Researcher: This site mixes greasy aromatic side chains with charged ones, so a binder has to cover a hydrophobic sheet while accommodating the glutamates and lysines around it. The target is a bacterial START domain-containing protein, and the binder is an 89-residue minibinder.

Target sequence: MHWKPFLILQIAAFFLNLLSNAYADEKWTIKKFKSVSYAIVSGEVQSEDKLGFFISNEDNCKKVWQTFSFLTFEQPGDIKQLLHKHLPIKLNGNELTAKVEEILPHSRGYKIIFSLGEFPIGEYVQYLYDFYGVEKKFEIEIIDGIDFKVKKYFDIPINNWKLENLAPSITRATKLCLDINQTKS

Starting binder: MVSLFALLAFLYIYLVEFGDYLQDGQIFTLDRPEDNFSLEIRKEPGTKILIVRVRDADLGMDETRRLTLDEAIRYVEELADIMEEKKRQ

Predicted complex (target, then binder):
Amino acid sequence: MHWKPFLILQIAAFFLNLLSNAYADEKWTIKKFKSVSYAIVSGEVQSEDKLGFFISNEDNCKKVWQTFSFLTFEQPGDIKQLLHKHLPIKLNGNELTAKVEEILPHSRGYKIIFSLGEFPIGEYVQYLYDFYGVEKKFEIEIIDGIDFKVKKYFDIPINNWKLENLAPSITRATKLCLDINQTKS
Amino acid sequence: MVSLFALLAFLYIYLVEFGDYLQDGQIFTLDRPEDNFSLEIRKEPGTKILIVRVRDADLGMDETRRLTLDEAIRYVEELADIMEEKKRQ
């Protein structure tokens, strides 16, 4: 009988590292760009549709800008008229609006960036965590409005995002935002 | 109101993740009149070059550069530093 406790420990450490990296990189991207940190998760219907949480040192990392984006391959000639408009949506079936912040070319289509607003980070993240715990989904559908037809602009106007890892992802993004090792510039 | 820095972070992410998918003649424009700032990126037909124009009325800036994707990403990083310095003044 051959015992190799050193090899077993190395294998266990290797698997712990794999689990940690897979957890951190699975569907969430947590990174910093200059004074802004972000946590972004891919959608379940189209993985190119992102739910985003942006945190800026500008407000001492105390607010979060909540965004989402939809990829579309529709090419309406008037798509730029949507810029800065508030479009009707449903969030878990509840009607509200979201502002179009940017319209980015993407291959032969567009990536359309929406804002749901800026909120105090602690209260908002806890509210979303509780909301998701009850609703078991976070689903956004873009819907028809007065003089606005979803079908013209969006080929897949619905997505959902899994938020089981929201709290650790936001915690990591907040730590990046507060990084005290930033050099003075 | 979302900050210019968050929008520059979005542009950075966009260029890193999707910049290779820009097609000939496509144009992206980021306008922030409240910050006296605008940026335009256009894919130059027949090349892998991005034409990047930046205007900032406060700094007297109106620059146009022909950049590879990697150079454009670095330029967005530089612009973020420039805008941070502008805000501190």

Modeller: The structures are computed, as is every verdict on whether binding rises, falls or holds; nothing is measured. Each mutant is compared with the parent sequence, meaning the best binder up to that point.

Researcher: What does p.Ala9Asp do in the binder's first helix?

Modeller: Predicted binding is greatly reduced, so alanine stays. Ala9 rests against the target's Phe33 and Val36, whereas the aspartate mutant cannot be placed on the target with confidence. A likely reason is the cost of stripping water from a carboxylate and burying it among nonpolar groups.

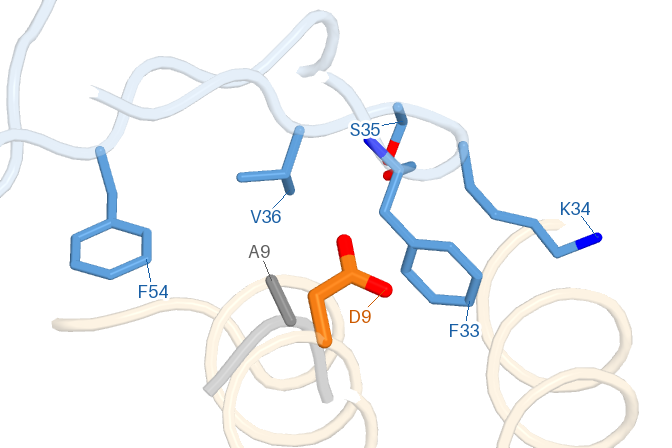
p.Ala9Asp beside target Phe33, Val36 and Phe54, with the old side chain gray, the new one orange and target residues blue. Dashes in these pictures mark polar contacts in a single prediction; a bond that most other predictions lack is treated as absent in the text.

Researcher: What about p.Phe5Tyr in the first helix with p.Glu77Val in the second?

Modeller: This mutant is predicted to bind much more weakly and is dropped. Tyr5 lies against target Glu58 as phenylalanine does. Binder Glu77 touches target Phe33 and Lys34, but valine reaches only the lysine and offers it no opposite charge. Either mutation could be responsible.

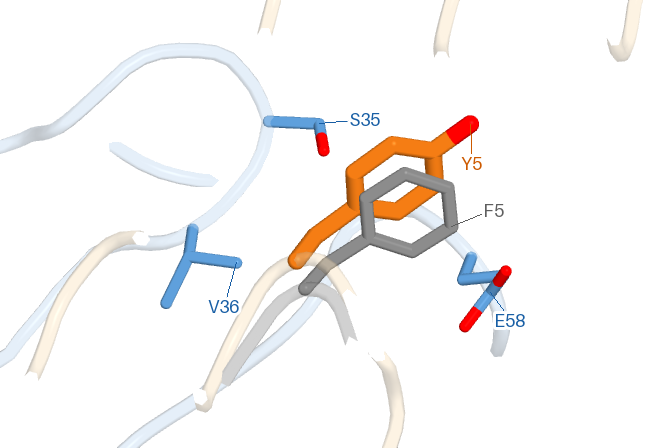
p.Phe5Tyr with target Ser35, Val36 and Glu58.

Researcher: And p.Leu8Phe, in the first helix, with p.Glu77Tyr?

Modeller: Predicted binding is reduced, and neither is kept. Binder Leu8 only grazes target Phe33, while Phe8 sits against it, and Tyr77 retains the glutamate's contacts with target Phe33 and Lys34. Extra aromatic contact here is apparently no guarantee of a better interface.

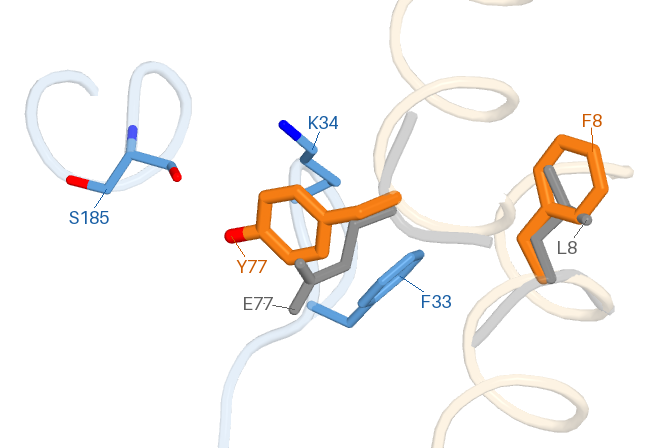
p.Glu77Tyr and p.Leu8Phe with target Phe33 and Lys34.

Researcher: How does p.Phe18Ser, in a loop, fare with p.Phe28Tyr in the first strand?

Modeller: Predicted binding is greatly improved, and both enter the parent sequence. Tyr28 keeps the ring's contacts with target Leu104 and Pro105 and adds a hydrogen bond to target Glu102. Ser18 largely gives up the phenylalanine's contacts with target His106 and Lys111, while binder Tyr21 now meets His106 and binder Leu7 meets Glu102. Giving that carboxylate a hydroxyl partner is an attractive explanation, but the serine may contribute too.

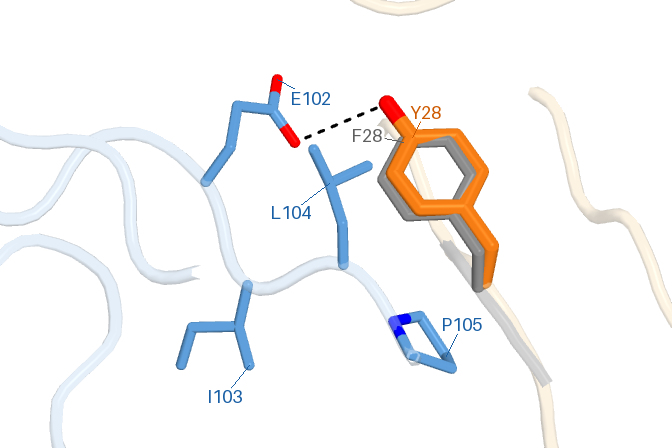
p.Phe28Tyr with target Glu102, Leu104 and Pro105.

Researcher: What follows from p.Phe5His with p.Ile13Met, both in the first helix?

Modeller: Much weaker binding is predicted, so the parent sequence stands. His5 stays against target Glu58 and gains a hydrogen bond to it. However, binder Ile13 touches both Tyr38 and Phe54 of the target, and methionine keeps only Tyr38. The branched isoleucine may fit these rings better, though the pair leaves the blame unassigned.

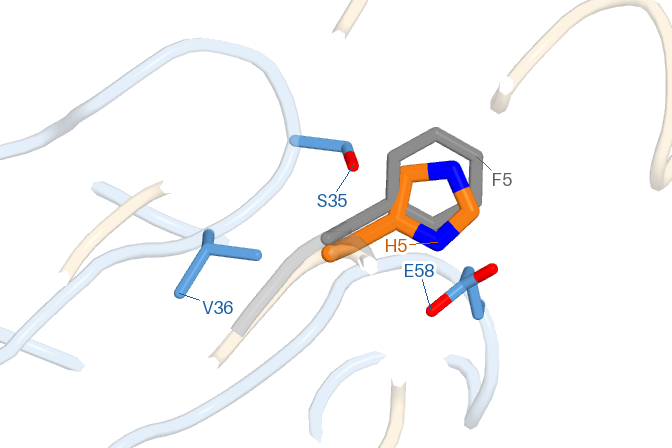
p.Phe5His with target Ser35, Val36 and Glu58.

Researcher: In the same helix, what about p.Leu7Tyr with p.Phe10Trp?

Modeller: Predicted binding is essentially unchanged, and neither is adopted. Binder position 7 trades contact with target Glu102 for Trp65 and Glu101, hydrogen bonding to the latter. Trp10 keeps the phenylalanine's contacts with target Phe54, Trp65 and Ile113 but loses Thr67. The larger rings seem to rearrange contacts without a net benefit.

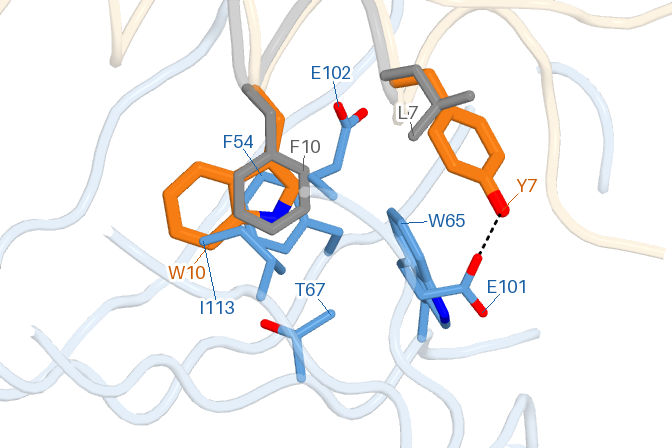
p.Phe10Trp and p.Leu7Tyr with target Phe54, Trp65, Glu101 and Ile113.

Researcher: What does p.Glu77Leu do alone?

Modeller: It is predicted to bind more weakly, so glutamate remains. Leucine still touches target Phe33 and Lys34. Binder Leu8 and Val76 gain contact with Phe33, while binder Ala9 loses target Val36. A negative charge near Lys34 may be useful, which would also fit the valine and tyrosine mutants, although no salt bridge from Glu77 is modelled.

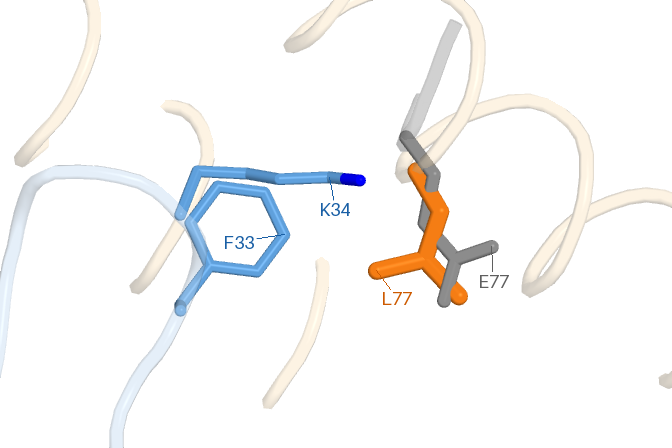
p.Glu77Leu with target Phe33 and Lys34.

Researcher: And the loop mutation p.Tyr21Lys?

Modeller: This mutant is predicted to bind more tightly and becomes the parent sequence. Lysine preserves the contact with target His106 and the backbone-to-backbone hydrogen bond with target Ser107, but loses the tyrosine's packing against that serine. The contacts do not explain the gain.

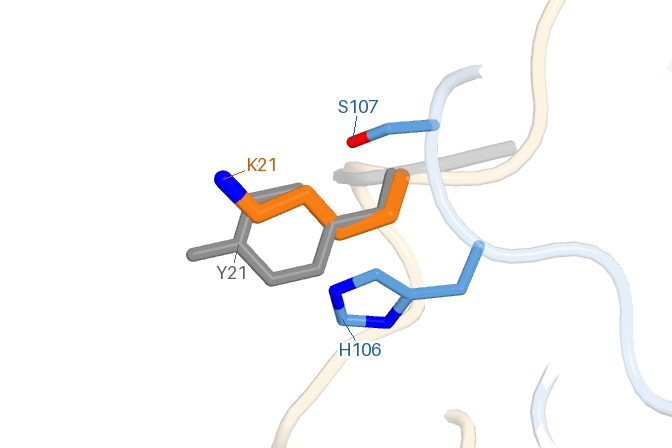
p.Tyr21Lys with target His106 and Ser107.

Researcher: What happens with p.Met1His at the binder's amino terminus?

Modeller: Predicted binding stays about level, and methionine is retained. Either side chain merely brushes target Glu118, so there is probably little interaction to gain or lose.

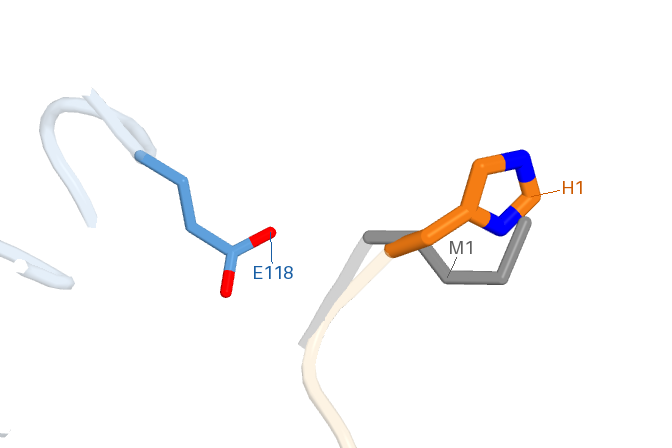
p.Met1His with target Glu118.

Researcher: How about p.Lys87Arg, late in the second helix?

Modeller: There is no appreciable change in predicted binding, so lysine stays. Lys87 forms a salt bridge with target Glu58; arginine lies against that residue without the bridge. Keeping a positive charge nearby may be enough.

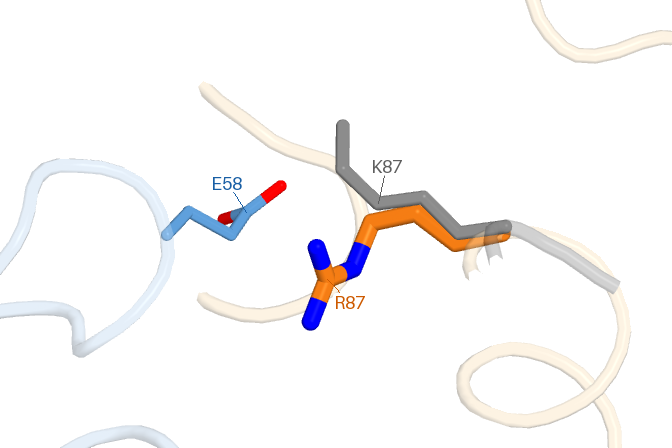
p.Lys87Arg with target Glu58.

Researcher: Back in the first helix, what comes of p.Leu7His with p.Phe10Val?

Modeller: Predicted binding is improved, and both are carried forward. Where Leu7 simply touches target Glu102, histidine hydrogen bonds to it and also meets target Trp65. The smaller Val10 keeps target Phe54 and Trp65, gives up Thr67 and Ile113, and picks up Glu102. Binder Val2 also gains target Glu118. A polar ring plausibly suits this boundary between an aromatic residue and an acid, and valine may leave it room, but neither mutation is seen alone.

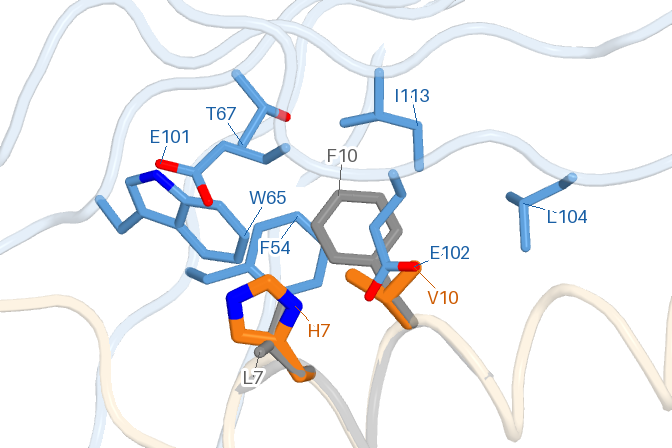
p.Phe10Val and p.Leu7His with target Phe54, Trp65, Glu102 and Ile113.

Researcher: What about p.Ala6Gly in that helix, with p.Ile27Leu in a loop?

Modeller: The pair leaves predicted binding much the same and is set aside. Ala6 rests on target Trp65, whereas glycine hardly reaches it, and binder His7 loses its Trp65 contact too. Either residue at binder position 27 only skims target Lys80 and Pro105. Why the lost packing costs so little is unclear.

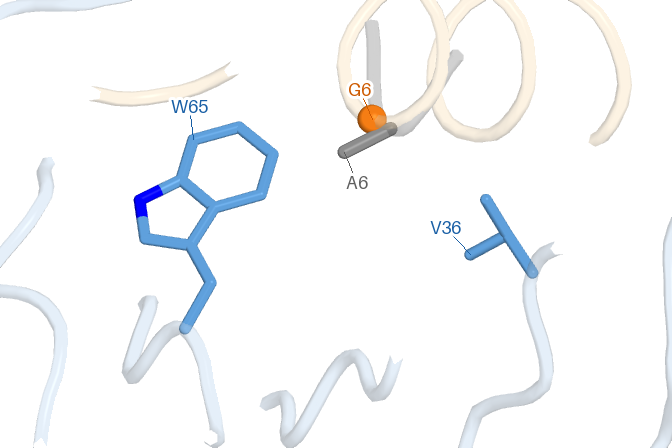
p.Ala6Gly with target Val36 and Trp65.

Researcher: And p.Gln23Thr, in the loop before the first strand?

Modeller: Predicted binding is effectively unchanged, so glutamine stays. Threonine mostly withdraws from target Ser107, which Gln23 leans on. Elsewhere, binder Gln26 gains a hydrogen bond to the backbone of target Gly109, and binder Glu84 loses one to the backbone of target Ser35. These shifts may offset each other.

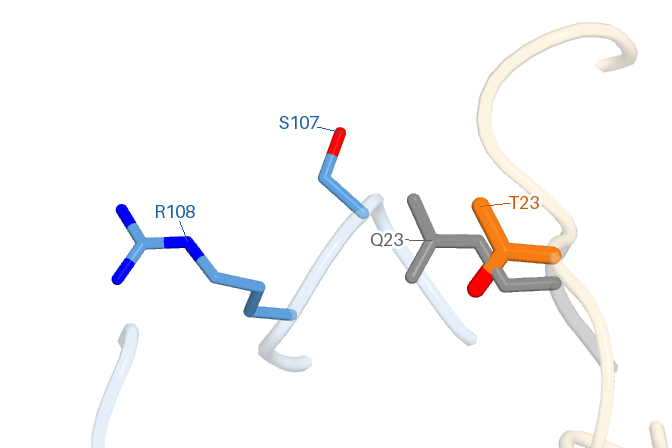
p.Gln23Thr with target Ser107 and Arg108.

Researcher: How does p.Ser3Gln, in the amino-terminal loop, do with p.Ile13Thr?

Modeller: Predicted binding is sharply reduced, and both are discarded. Binder position 3 exchanges a hydrogen bond to target Glu58 for contact with target Trp65. Thr13 hydrogen bonds to target Tyr38 but lacks the isoleucine's packing on Tyr38 and Phe54. Other contacts shift too: binder Ala9 loses target Val36, and binder Val10 loses target Trp65 and Glu102. As with methionine, losing Phe54 at position 13 may matter, but again a second mutation clouds the cause.

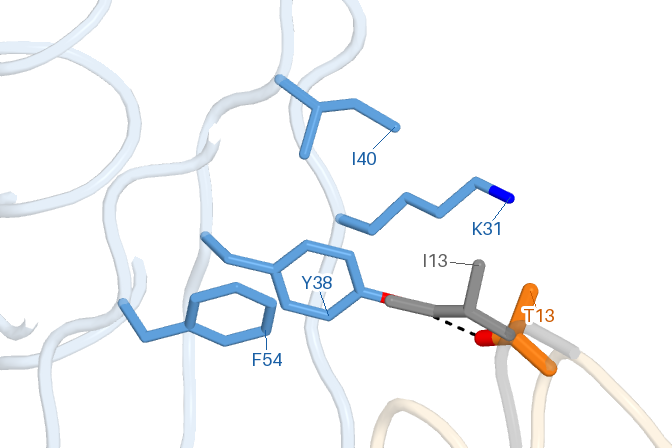
p.Ile13Thr with target Tyr38, Ile40 and Phe54.

Researcher: What is the effect of p.Tyr12Ile in the first helix?

Modeller: The mutant is predicted to bind about as well as the parent sequence, which is kept. Both residues lie against target Phe33, suggesting that an aliphatic surface serves as well as a ring here. Binder Ser18 also gains a hydrogen bond to target His106, without evident benefit.

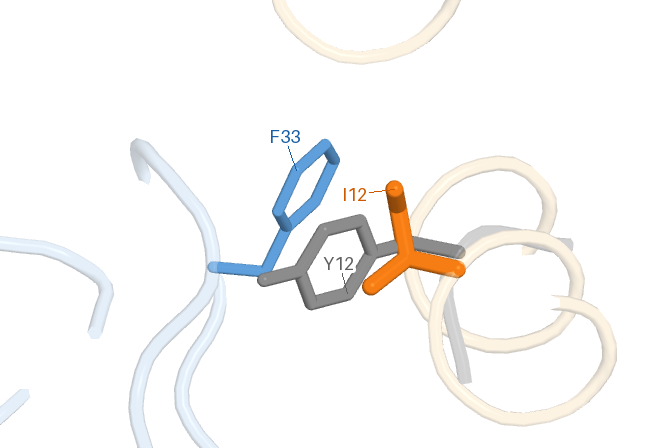
p.Tyr12Ile with target Phe33.

Researcher: And p.Tyr28Trp in the strand, with p.Ala80Asp in the second helix?

Modeller: Weaker binding is predicted, so neither is taken up. Trp28 still hydrogen bonds to target Glu102 and covers Leu104 and Pro105, but loses the tyrosine's packing on Glu102. Asp80 touches target Phe33 and Lys34 as alanine does, while binder Asp81 loses its packing on Lys34 and binder Glu84 its hydrogen bond to the backbone of target Ser35. The bulkier ring, a charge pressed against Phe33, or both could be at fault.

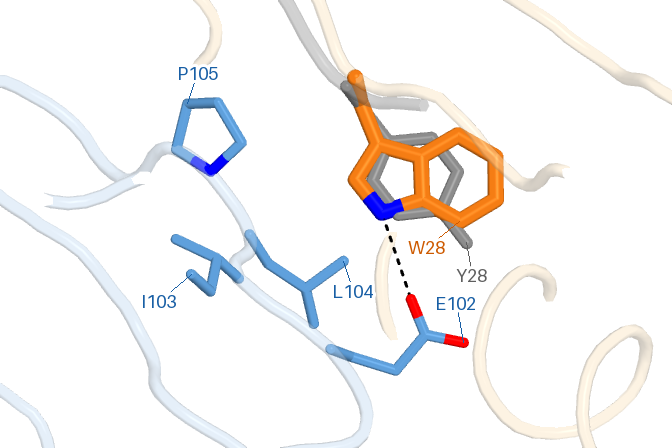
p.Tyr28Trp with target Glu102, Leu104 and Pro105.

Researcher: What about the loop mutations p.Lys21Arg and p.Ile27Leu together?

Modeller: Predicted binding holds roughly steady, and the parent sequence stands. Arginine reproduces the lysine's contact with target His106 and its backbone hydrogen bond with target Ser107, as suits a conservative swap. Position 27, previously only grazing the target, gains a hydrogen bond from its backbone to target Lys80, perhaps offset by binder Glu84 losing its bond to the backbone of target Ser35.

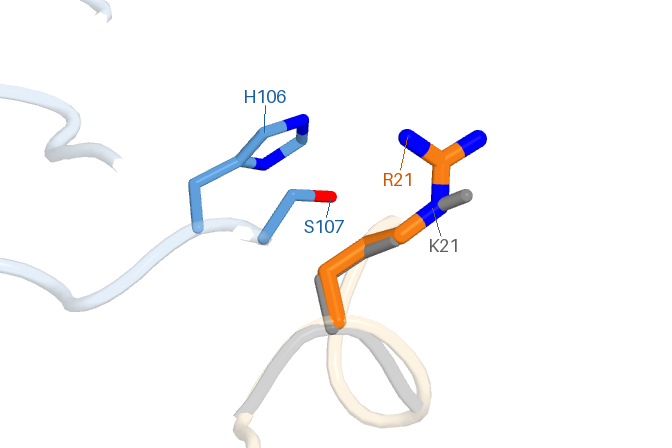
p.Lys21Arg with target His106 and Ser107.

Researcher: Which sequence ranks best overall?

Modeller: The one carrying p.Leu7His, p.Phe10Val, p.Phe18Ser, p.Tyr21Lys and p.Phe28Tyr. It is predicted to bind far more tightly than the starting binder, and its interface is modelled with confidence.

Final binder: MVSLFAHLAVLYIYLVESGDKLQDGQIYTLDRPEDNFSLEIRKEPGTKILIVRVRDADLGMDETRRLTLDEAIRYVEELADIMEEKKRQ

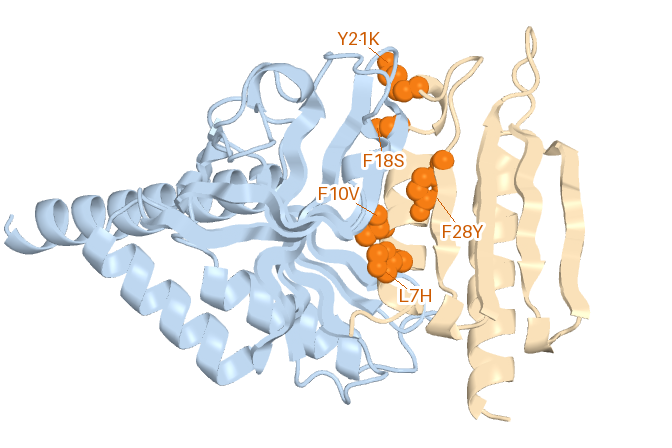
The whole final complex, with the target pale blue, the binder pale orange and side chains that differ from the start as orange spheres.

Researcher: So what does this target want from a binder?

Modeller: The predictions favor a first helix with a compact nonpolar face: binder Ala9, Val10 and Ile13 against the target's Phe33, Val36, Tyr38, Phe54 and Trp65. Beside that patch, they favor rings that both pack and hydrogen bond to target Glu102, as binder His7 and Tyr28 do, though each is supported only alongside another mutation, Val10 and Ser18 respectively. The binder's loop holds target Ser107 through backbone hydrogen bonding, with lysine preferred to tyrosine at position 21 and arginine apparently acceptable. On the second helix, the favored arrangement has Glu77 and a small Ala80 by target Phe33, Asp81 paired with target Lys34, and a positive residue at 87 near target Glu58. Binder positions 1, 12 and 23 tolerate the replacements considered.

The predictions argue against aspartate at binder position 9 and against trading Glu77 for a hydrophobic residue. Less certainly, since the evidence comes from pairs, they discourage replacing Phe5 or Ile13, or putting a charge at 80. They also caution against judging a mutant by a new hydrogen bond alone when it gives up packing on the target's aromatic patch.